User: The target is a cell wall hydrolase SleB domain-containing protein: MLIQGAILCLAMNIYHEARGEPVKGQIAVGTVTMNRANWDVKEICPVVYAPKQFSWTSLHKHPHRHPPQHDKSWQRAQRLAQWIVEGKLADVTKGATFFHAHSARPAWRHAFQRTVVIGNHVFYASR

The starting minibinder is: DLIEELIEFLKDSDEEDAVDVLEQFAEYFSEDPDLREEFEEALEKEGVKFSFSDFDKDPDEIRKKLRKLIKKLKKQ

The two are predicted to dock like this:
């Protein structure tokens, strides 16, 4: 699998899950995705588009269609994704593999260890 | 090119986002002197003279230096 395709999948997840967050929060969502993929480039696209992993993939009419090239948030998501995959940006979530919006109260949160709050997201790792 | 992409990102981002990213790269520069020197040379081409100090100092002082750097870079 081409590394550019994996970068685009990661960028799609950052864009849809965190484009309105501070950059640190966008990095956090990107590194949660990488933690779920076990930092294996071949697993990034499967992790992003797996059923029920990230709700935007089932809520959007065309989840594989990229945002416009002139979209500043899309440009940023691609740049951050590239740097994360290249190992230039560290995991800021302390190994998190789950997150929810600060306003949400998902029942599963009680089964995991809260690691950090960044922007409007609360991050969790396996116990 | 990584350094060119980083410079463009820093110029296009608001100050706090730029500082957040550069702080992570500064730690990386402490482990890779050749990359650090390449970044400093690129800053000089932009008209900004800056020398990275030891990254393991007080994080608040490091961020203050990075804010000054970002402000200088954006004035060019």
């Amino acid at each position: 699998m081409l590394i550019q395709g994996a970068i685009l999948c990661l960028a799609m997840n950052i864009y849809h899950e965190a484009r309105g967050e501070p950059v640190k929060g966008q990095i956090a969502v990107g590194t949660v995705t990488m933690n779920r993929a076990n930092w294996d480039v071949k697993e990034i696209c499967p992790v992003v588009y797996a059923p029920k992993q990230f709700s935007w993939t089932s809520l959007h009419k065309h989840p594989h269609r990229h945002p416009p090239q002139h979209d500043k948030s899309w440009q940023r998501a691609q740049r951050l994704a590239q740097w994360i995959v290249e190992g230039k940006l560290a995991d800021v979530t302390k190994g998190a593999t789950f997150f929810h919006a600060h306003s949400a109260r998902p029942a599963w949160r009680h089964a995991f260890q809260r690691t950090v709050v960044i922007g409007n997201h609360v991050f969790y790792a396996s116990r | 090119d990584l350094i060119e992409e980083l410079i463009e990102f820093l110029k296009d981002s608001d100050e706090e986002d730029a500082v957040d990213v550069l702080e992570q790269f500064a730690e990386y520069f402490s482990e890779d002197p050749d990359l650090r020197e390449e970044f400093e040379e690129a800053l000089e081409k932009e008209g900004v003279k800056f020398s990275f100090s030891d990254f393991d100092k007080d994080p608040d002082e490091i961020r203050k230096k990075l804010r000054k750097l970002i402000k200088k870079l954006k004035k060019q």

Where do they meet?

Model: The binder's first two helices lie against the target's helical Val23, Arg79, Leu80 and Trp83 and its loop at Lys88 to Ala90. All structures and binding effects here are computed, not measured.

User: The first step puts serine in place of binder Leu2, which rests on target Trp83 and Lys88, and alanine in place of Val21, which grazes target Val23 and Trp83. Should it bind worse?

Model: Yes, far worse in the prediction, with no reliable pose. Both substitutions remove hydrophobic bulk near Trp83, so either could be responsible.

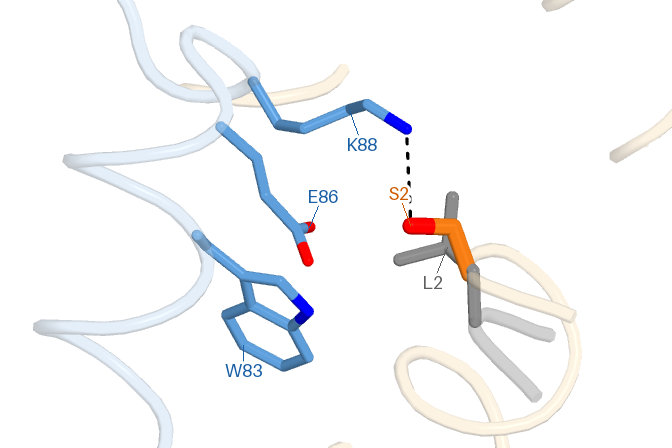
Serine in place of Leu2 near target Trp83 and Lys88, with the old side chain gray, the new one orange and target residues blue. Here and below, any dashes link polar atoms that lie close in one sampled model; the text goes by what most predictions agree on, which may be fewer bonds.

User: In helix 2, Gln24 touches target Leu89 and hydrogen-bonds to the Ala90 backbone. Is isoleucine in its place predicted to be better?

Model: Yes, far better, and this becomes the running best. Isoleucine packs against target Leu89, Ala90 and Val92, a nonpolar patch that probably rewards burial more than a hydrogen bond. Binder Glu5 also gains a hydrogen bond to target Trp83, while Tyr28 loses one to Lys88.

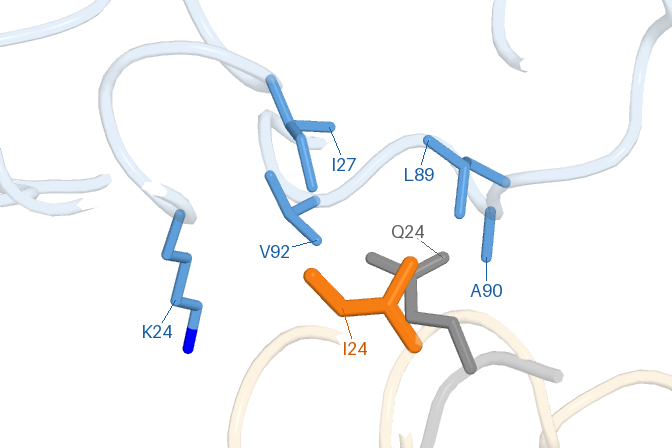
Isoleucine in place of Gln24 beside target Leu89, Ala90 and Val92.

User: Weaker or stronger: valine in place of Glu8, which has no steady target contact?

Model: Neither, by prediction, so Glu8 stays. Valine makes no lasting contact either.

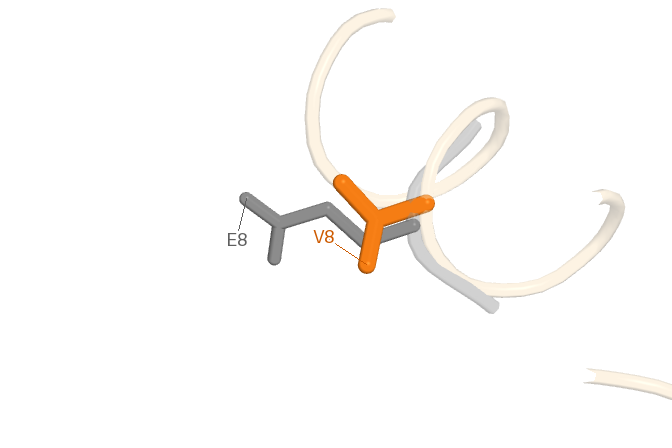
Valine in place of Glu8, with no target residue near enough to draw.

User: Phe25 touches target Leu89, and Tyr28 covers target Lys88 to Ala90. What's the verdict on histidine in place of Phe25 with asparagine in place of Tyr28?

Model: Unfavorable: weaker predicted binding. Histidine touches Trp83 and Leu89, while asparagine only hydrogen-bonds to the Lys88 backbone. Together they probably give the loop too little nonpolar cover.

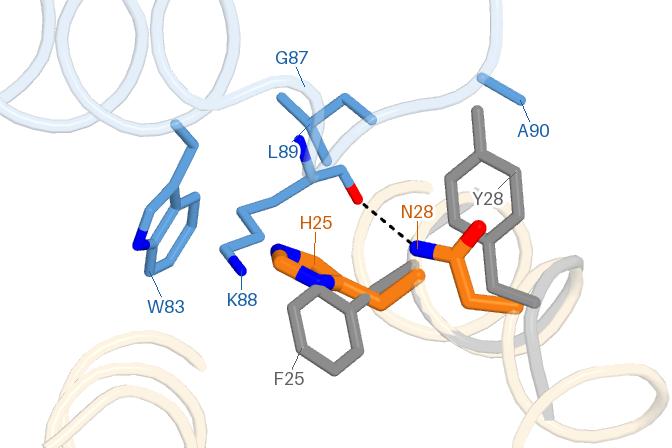
Histidine in place of Phe25 and asparagine in place of Tyr28 near target Trp83, Lys88 and Leu89.

User: Classify tryptophan in place of Ile24, on the target's Leu89 to Val92 patch, with glutamine in place of Phe25, on Leu89.

Model: Strongly affinity-reducing in the model, which finds no dependable pose. Tryptophan may be too bulky, or glutamine too polar.

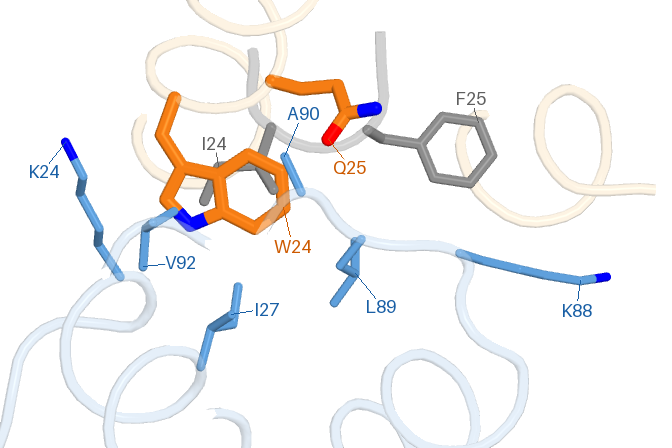
Tryptophan in place of Ile24 and glutamine in place of Phe25 near target Leu89, Ala90 and Val92.

User: Glu27 rests on target Ala90. Is my colleague right to expect poorer binding with arginine in its place?

Model: No, predicted binding is comparable, and Glu27 stays. Arginine also rests on Ala90, suggesting that charge matters little here.

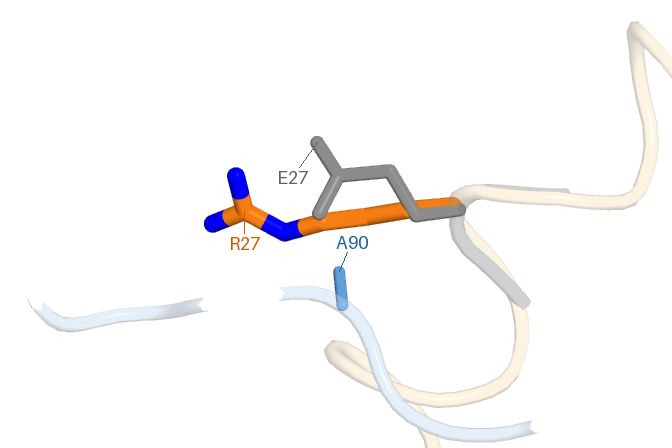
Arginine in place of Glu27 beside target Ala90.

User: In helix 1, Glu5 forms a salt bridge with target Arg79 and a hydrogen bond with Trp83. Should leucine in its place bind worse?

Model: Yes, the prediction is far worse, and the pose becomes uncertain. Leucine can make neither bond, which likely explains it.

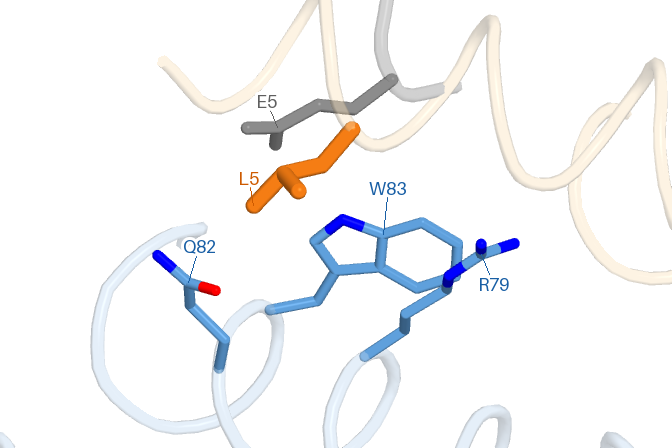
Leucine in place of Glu5 near target Arg79 and Trp83.

User: Take proline in place of Leu2, on target Trp83 and Lys88, with aspartate in place of Glu27, on Ala90. Is that predicted to be better?

Model: No, far worse. Proline only brushes Lys88, and aspartate hardly reaches Ala90. Since position 27 tolerates arginine, losing the leucine is the likelier cause, though neither is tested alone.

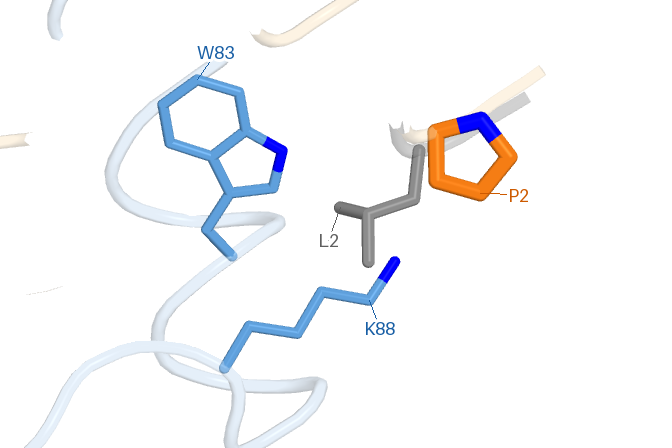
Proline in place of Leu2 near target Trp83 and Lys88.

User: Asp17, in helix 2, touches target Val23 and hydrogen-bonds to its backbone. Weaker or stronger with glutamate in its place?

Model: Much weaker, as modelled, with no trustworthy pose. The charge is unchanged, so the extra carbon probably misplaces the group that accepts the hydrogen bond.

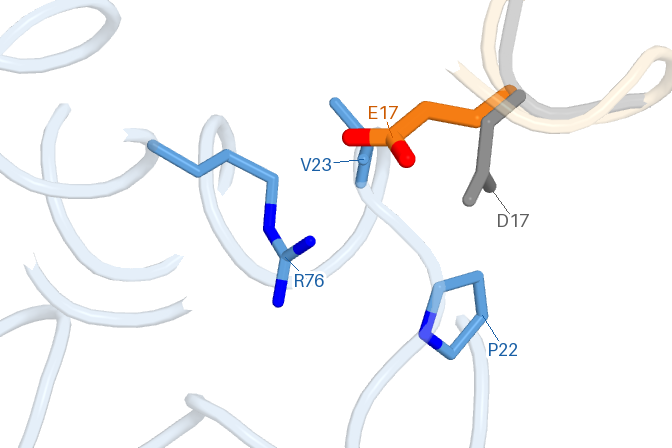
Glutamate in place of Asp17, overlaid on the earlier pose near target Pro22, Val23 and Arg76.

User: Leu6 touches target Trp83, and Phe9 sits among target Val23, Arg76, Arg79, Leu80 and Trp83. What's the verdict on glutamate in place of Leu6 with methionine in place of Phe9?

Model: Very unfavorable: much weaker predicted binding and no settled pose. A charge beside Trp83 or the loss of the well-surrounded ring could each explain it.

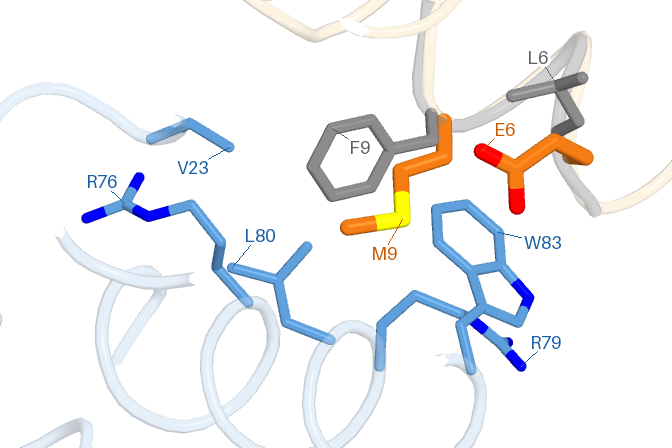
Glutamate in place of Leu6 and methionine in place of Phe9, overlaid on the earlier pose near target Val23, Leu80 and Trp83.

User: Classify glutamine alone in place of Leu6, that neighbor of target Trp83.

Model: Sharply affinity-reducing, by prediction, without a reliable pose. Even an uncharged polar group seems unsuitable here, perhaps because leucine supports both the Trp83 contact and the binder's fold. The previous step therefore says little about Phe9.

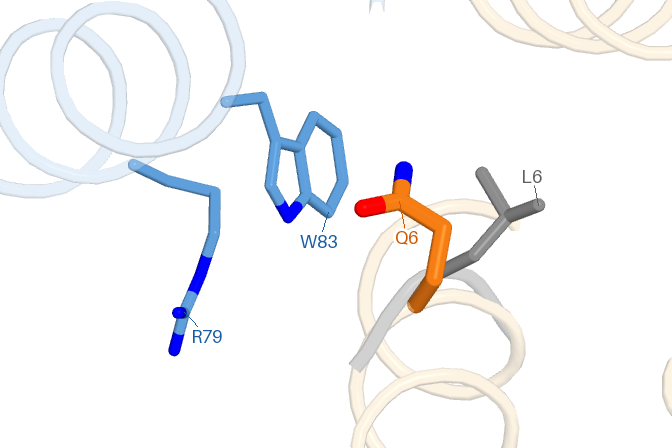
Glutamine in place of Leu6, overlaid on the earlier pose near target Arg79 and Trp83.

User: Now take tryptophan in place of Asp20, which touches target Lys24, and methionine in place of binder Ile24, on target Leu89, Ala90 and Val92. Is my colleague right to expect poorer binding?

Model: Yes, much poorer in the model. Tryptophan reaches target Lys24, Ile27 and Val92, but methionine misses Val92, and binder Leu6 and Val21 lose their contacts. The large ring may shift the binder, though the two effects can't be separated.

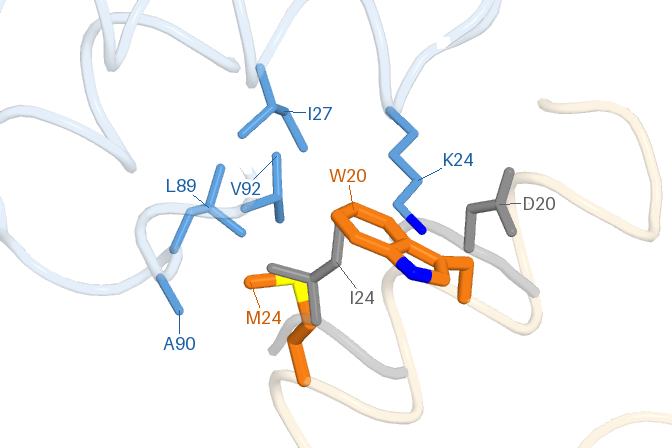
Tryptophan in place of Asp20 and methionine in place of Ile24 near target Lys24, Ile27, Leu89 and Val92.

User: Should glutamine in place of Asp17, the partner of target Val23's backbone, bind worse?

Model: Yes, it is predicted to be far worse, with no clear pose. Glutamine shares glutamate's length, again suggesting that the bond needs a short side chain.

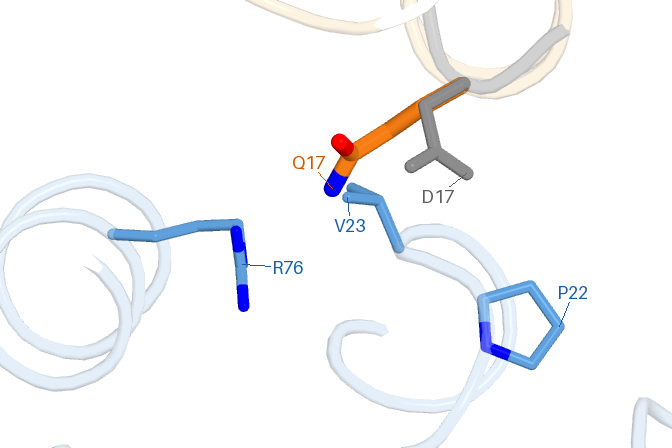
Glutamine in place of Asp17, overlaid on the earlier pose near target Pro22, Val23 and Arg76.

User: Is proline in place of Asp17, on target Val23, with leucine in place of Glu27, on target Ala90, predicted to be better?

Model: No, far worse, and no convincing pose emerges. Proline's side chain cannot hydrogen-bond, which fits the other results at position 17, though leucine may contribute.

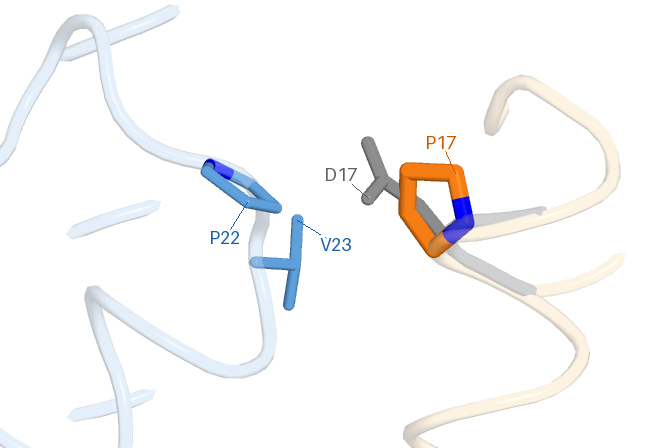
Proline in place of Asp17, overlaid on the earlier pose near target Pro22 and Val23.

User: Weaker or stronger: asparagine in place of Glu5, bonded to target Arg79 and Trp83, with glutamine in place of Phe25, on target Leu89?

Model: Far weaker, by prediction. Asparagine only skims target Gln82, Trp83 and Glu86, glutamine touches Trp83 and Leu89, and binder Asp17 loses its hydrogen bond. The missing salt bridge and missing ring may both count.

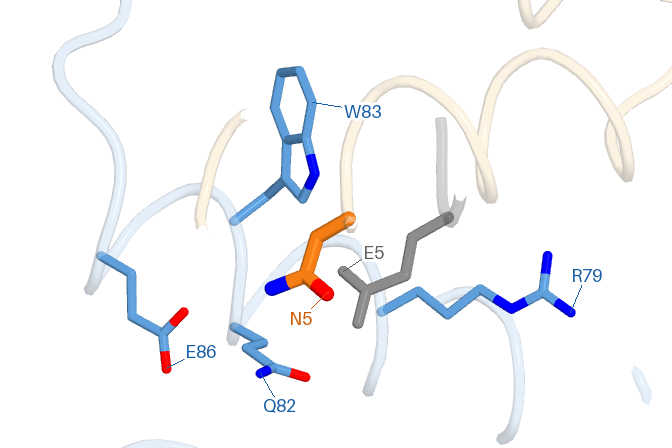
Asparagine in place of Glu5 near target Arg79, Gln82, Trp83 and Glu86.

User: What's the verdict on leucine alone in place of Phe25, on target Leu89?

Model: Unfavorable: weaker predicted binding. Leucine touches Lys88 and Leu89, but binder Leu6, Glu27 and Tyr28 each lose a contact. Phenylalanine's larger ring may hold those neighbors in position.

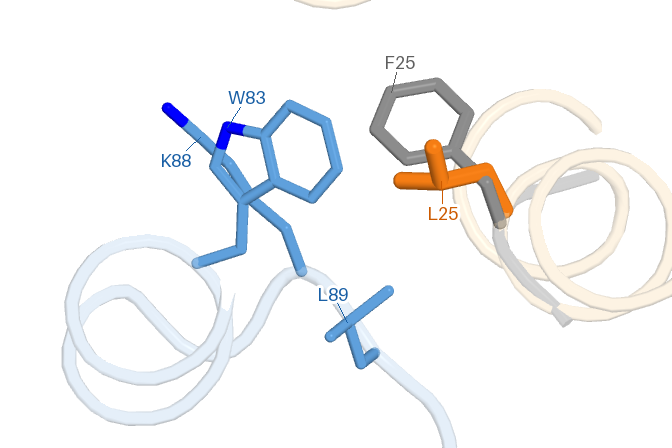
Leucine in place of Phe25 near target Trp83, Lys88 and Leu89.

User: Classify tyrosine in place of Glu5, the partner of target Arg79 and Trp83.

Model: Strongly affinity-reducing in the prediction, with the pose left uncertain. Like leucine and asparagine, tyrosine lacks the negative charge that Arg79 seems to need.

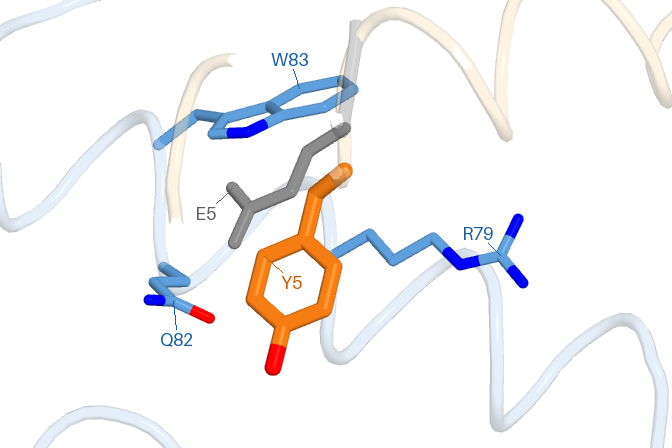
Tyrosine in place of Glu5 near target Arg79 and Trp83.

User: Take aspartate in place of that same Glu5, with lysine in place of Glu46, which has no steady target contact from helix 3. Is my colleague right to expect poorer binding?

Model: No, predicted binding is stronger, and both substitutions join the running best. Aspartate keeps the Arg79 salt bridge without the Trp83 hydrogen bond, and lysine makes no lasting contact. The contacts don't explain the gain, and neither substitution can take sole credit.

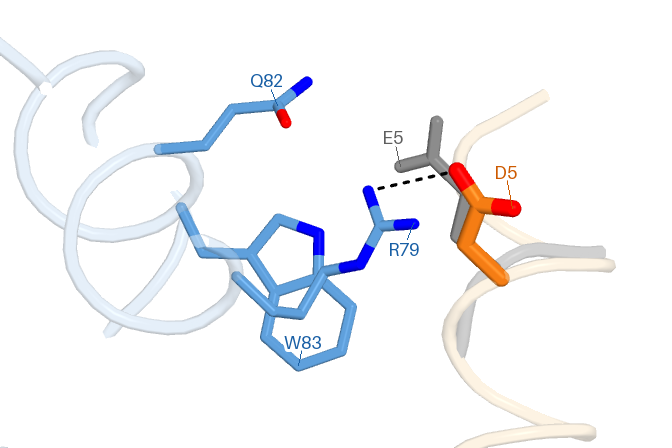
Aspartate in place of Glu5 near target Arg79 and Trp83.

User: Should serine in place of Leu2, on target Trp83 and Lys88, with valine in place of Ala26, which has no steady target contact, bind worse?

Model: Yes, it is predicted to be worse. Serine hydrogen-bonds to Lys88 but leaves Trp83, binder Tyr28 slips off Leu89 and Ala90, and valine makes no steady contact. Lost leucine packing is a plausible cause, though valine may play a part.

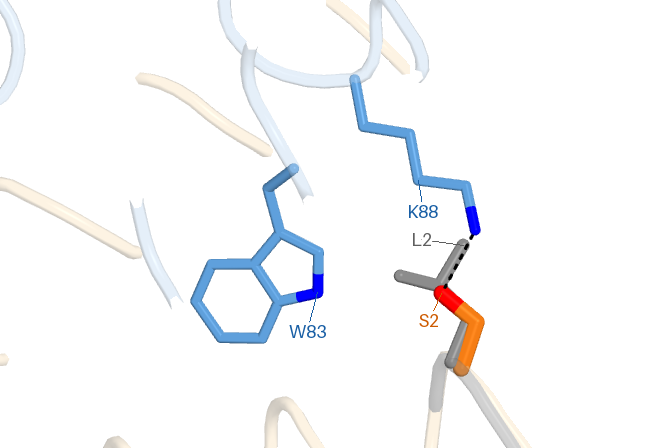
Serine in place of Leu2 near target Trp83 and Lys88.

User: Which design comes out best?

Model: The one with Asp5, Ile24 and Lys46, predicted to bind far better than the start and with a confidently modelled interface: DLIEDLIEFLKDSDEEDAVDVLEIFAEYFSEDPDLREEFEEALEKKGVKFSFSDFDKDPDEIRKKLRKLIKKLKKQ

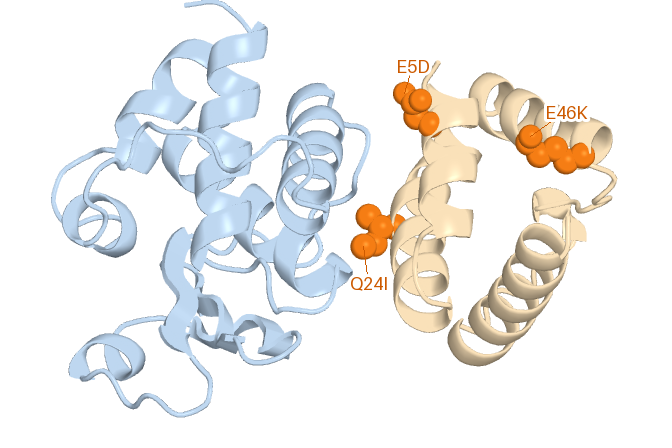
The final complex, with the target pale blue, the binder pale orange and side chains that differ from the start as orange spheres.

User: What does this target want from a binder?

Model: The predictions favor nonpolar cover of target Trp83 by binder Leu2, Leu6, Phe9 and Phe25, although the evidence at positions 2 and 9 comes only from paired substitutions. On the target's Lys88 to Val92 loop, they favor branched, hydrophobic isoleucine at binder position 24, the clearest single gain, alongside the rings of Phe25 and Tyr28.

They also favor two acidic anchors: aspartate or glutamate at position 5 for target Arg79, and specifically aspartate at 17 for the Val23 backbone. Positions 8 and 27 each tolerate a very different side chain.

They argue against an uncharged residue at 5, a longer one at 17, a polar one at 6 and replacing the ring at 25. Extra bulk at 20 or 24 also looks risky, though it appears only in pairs.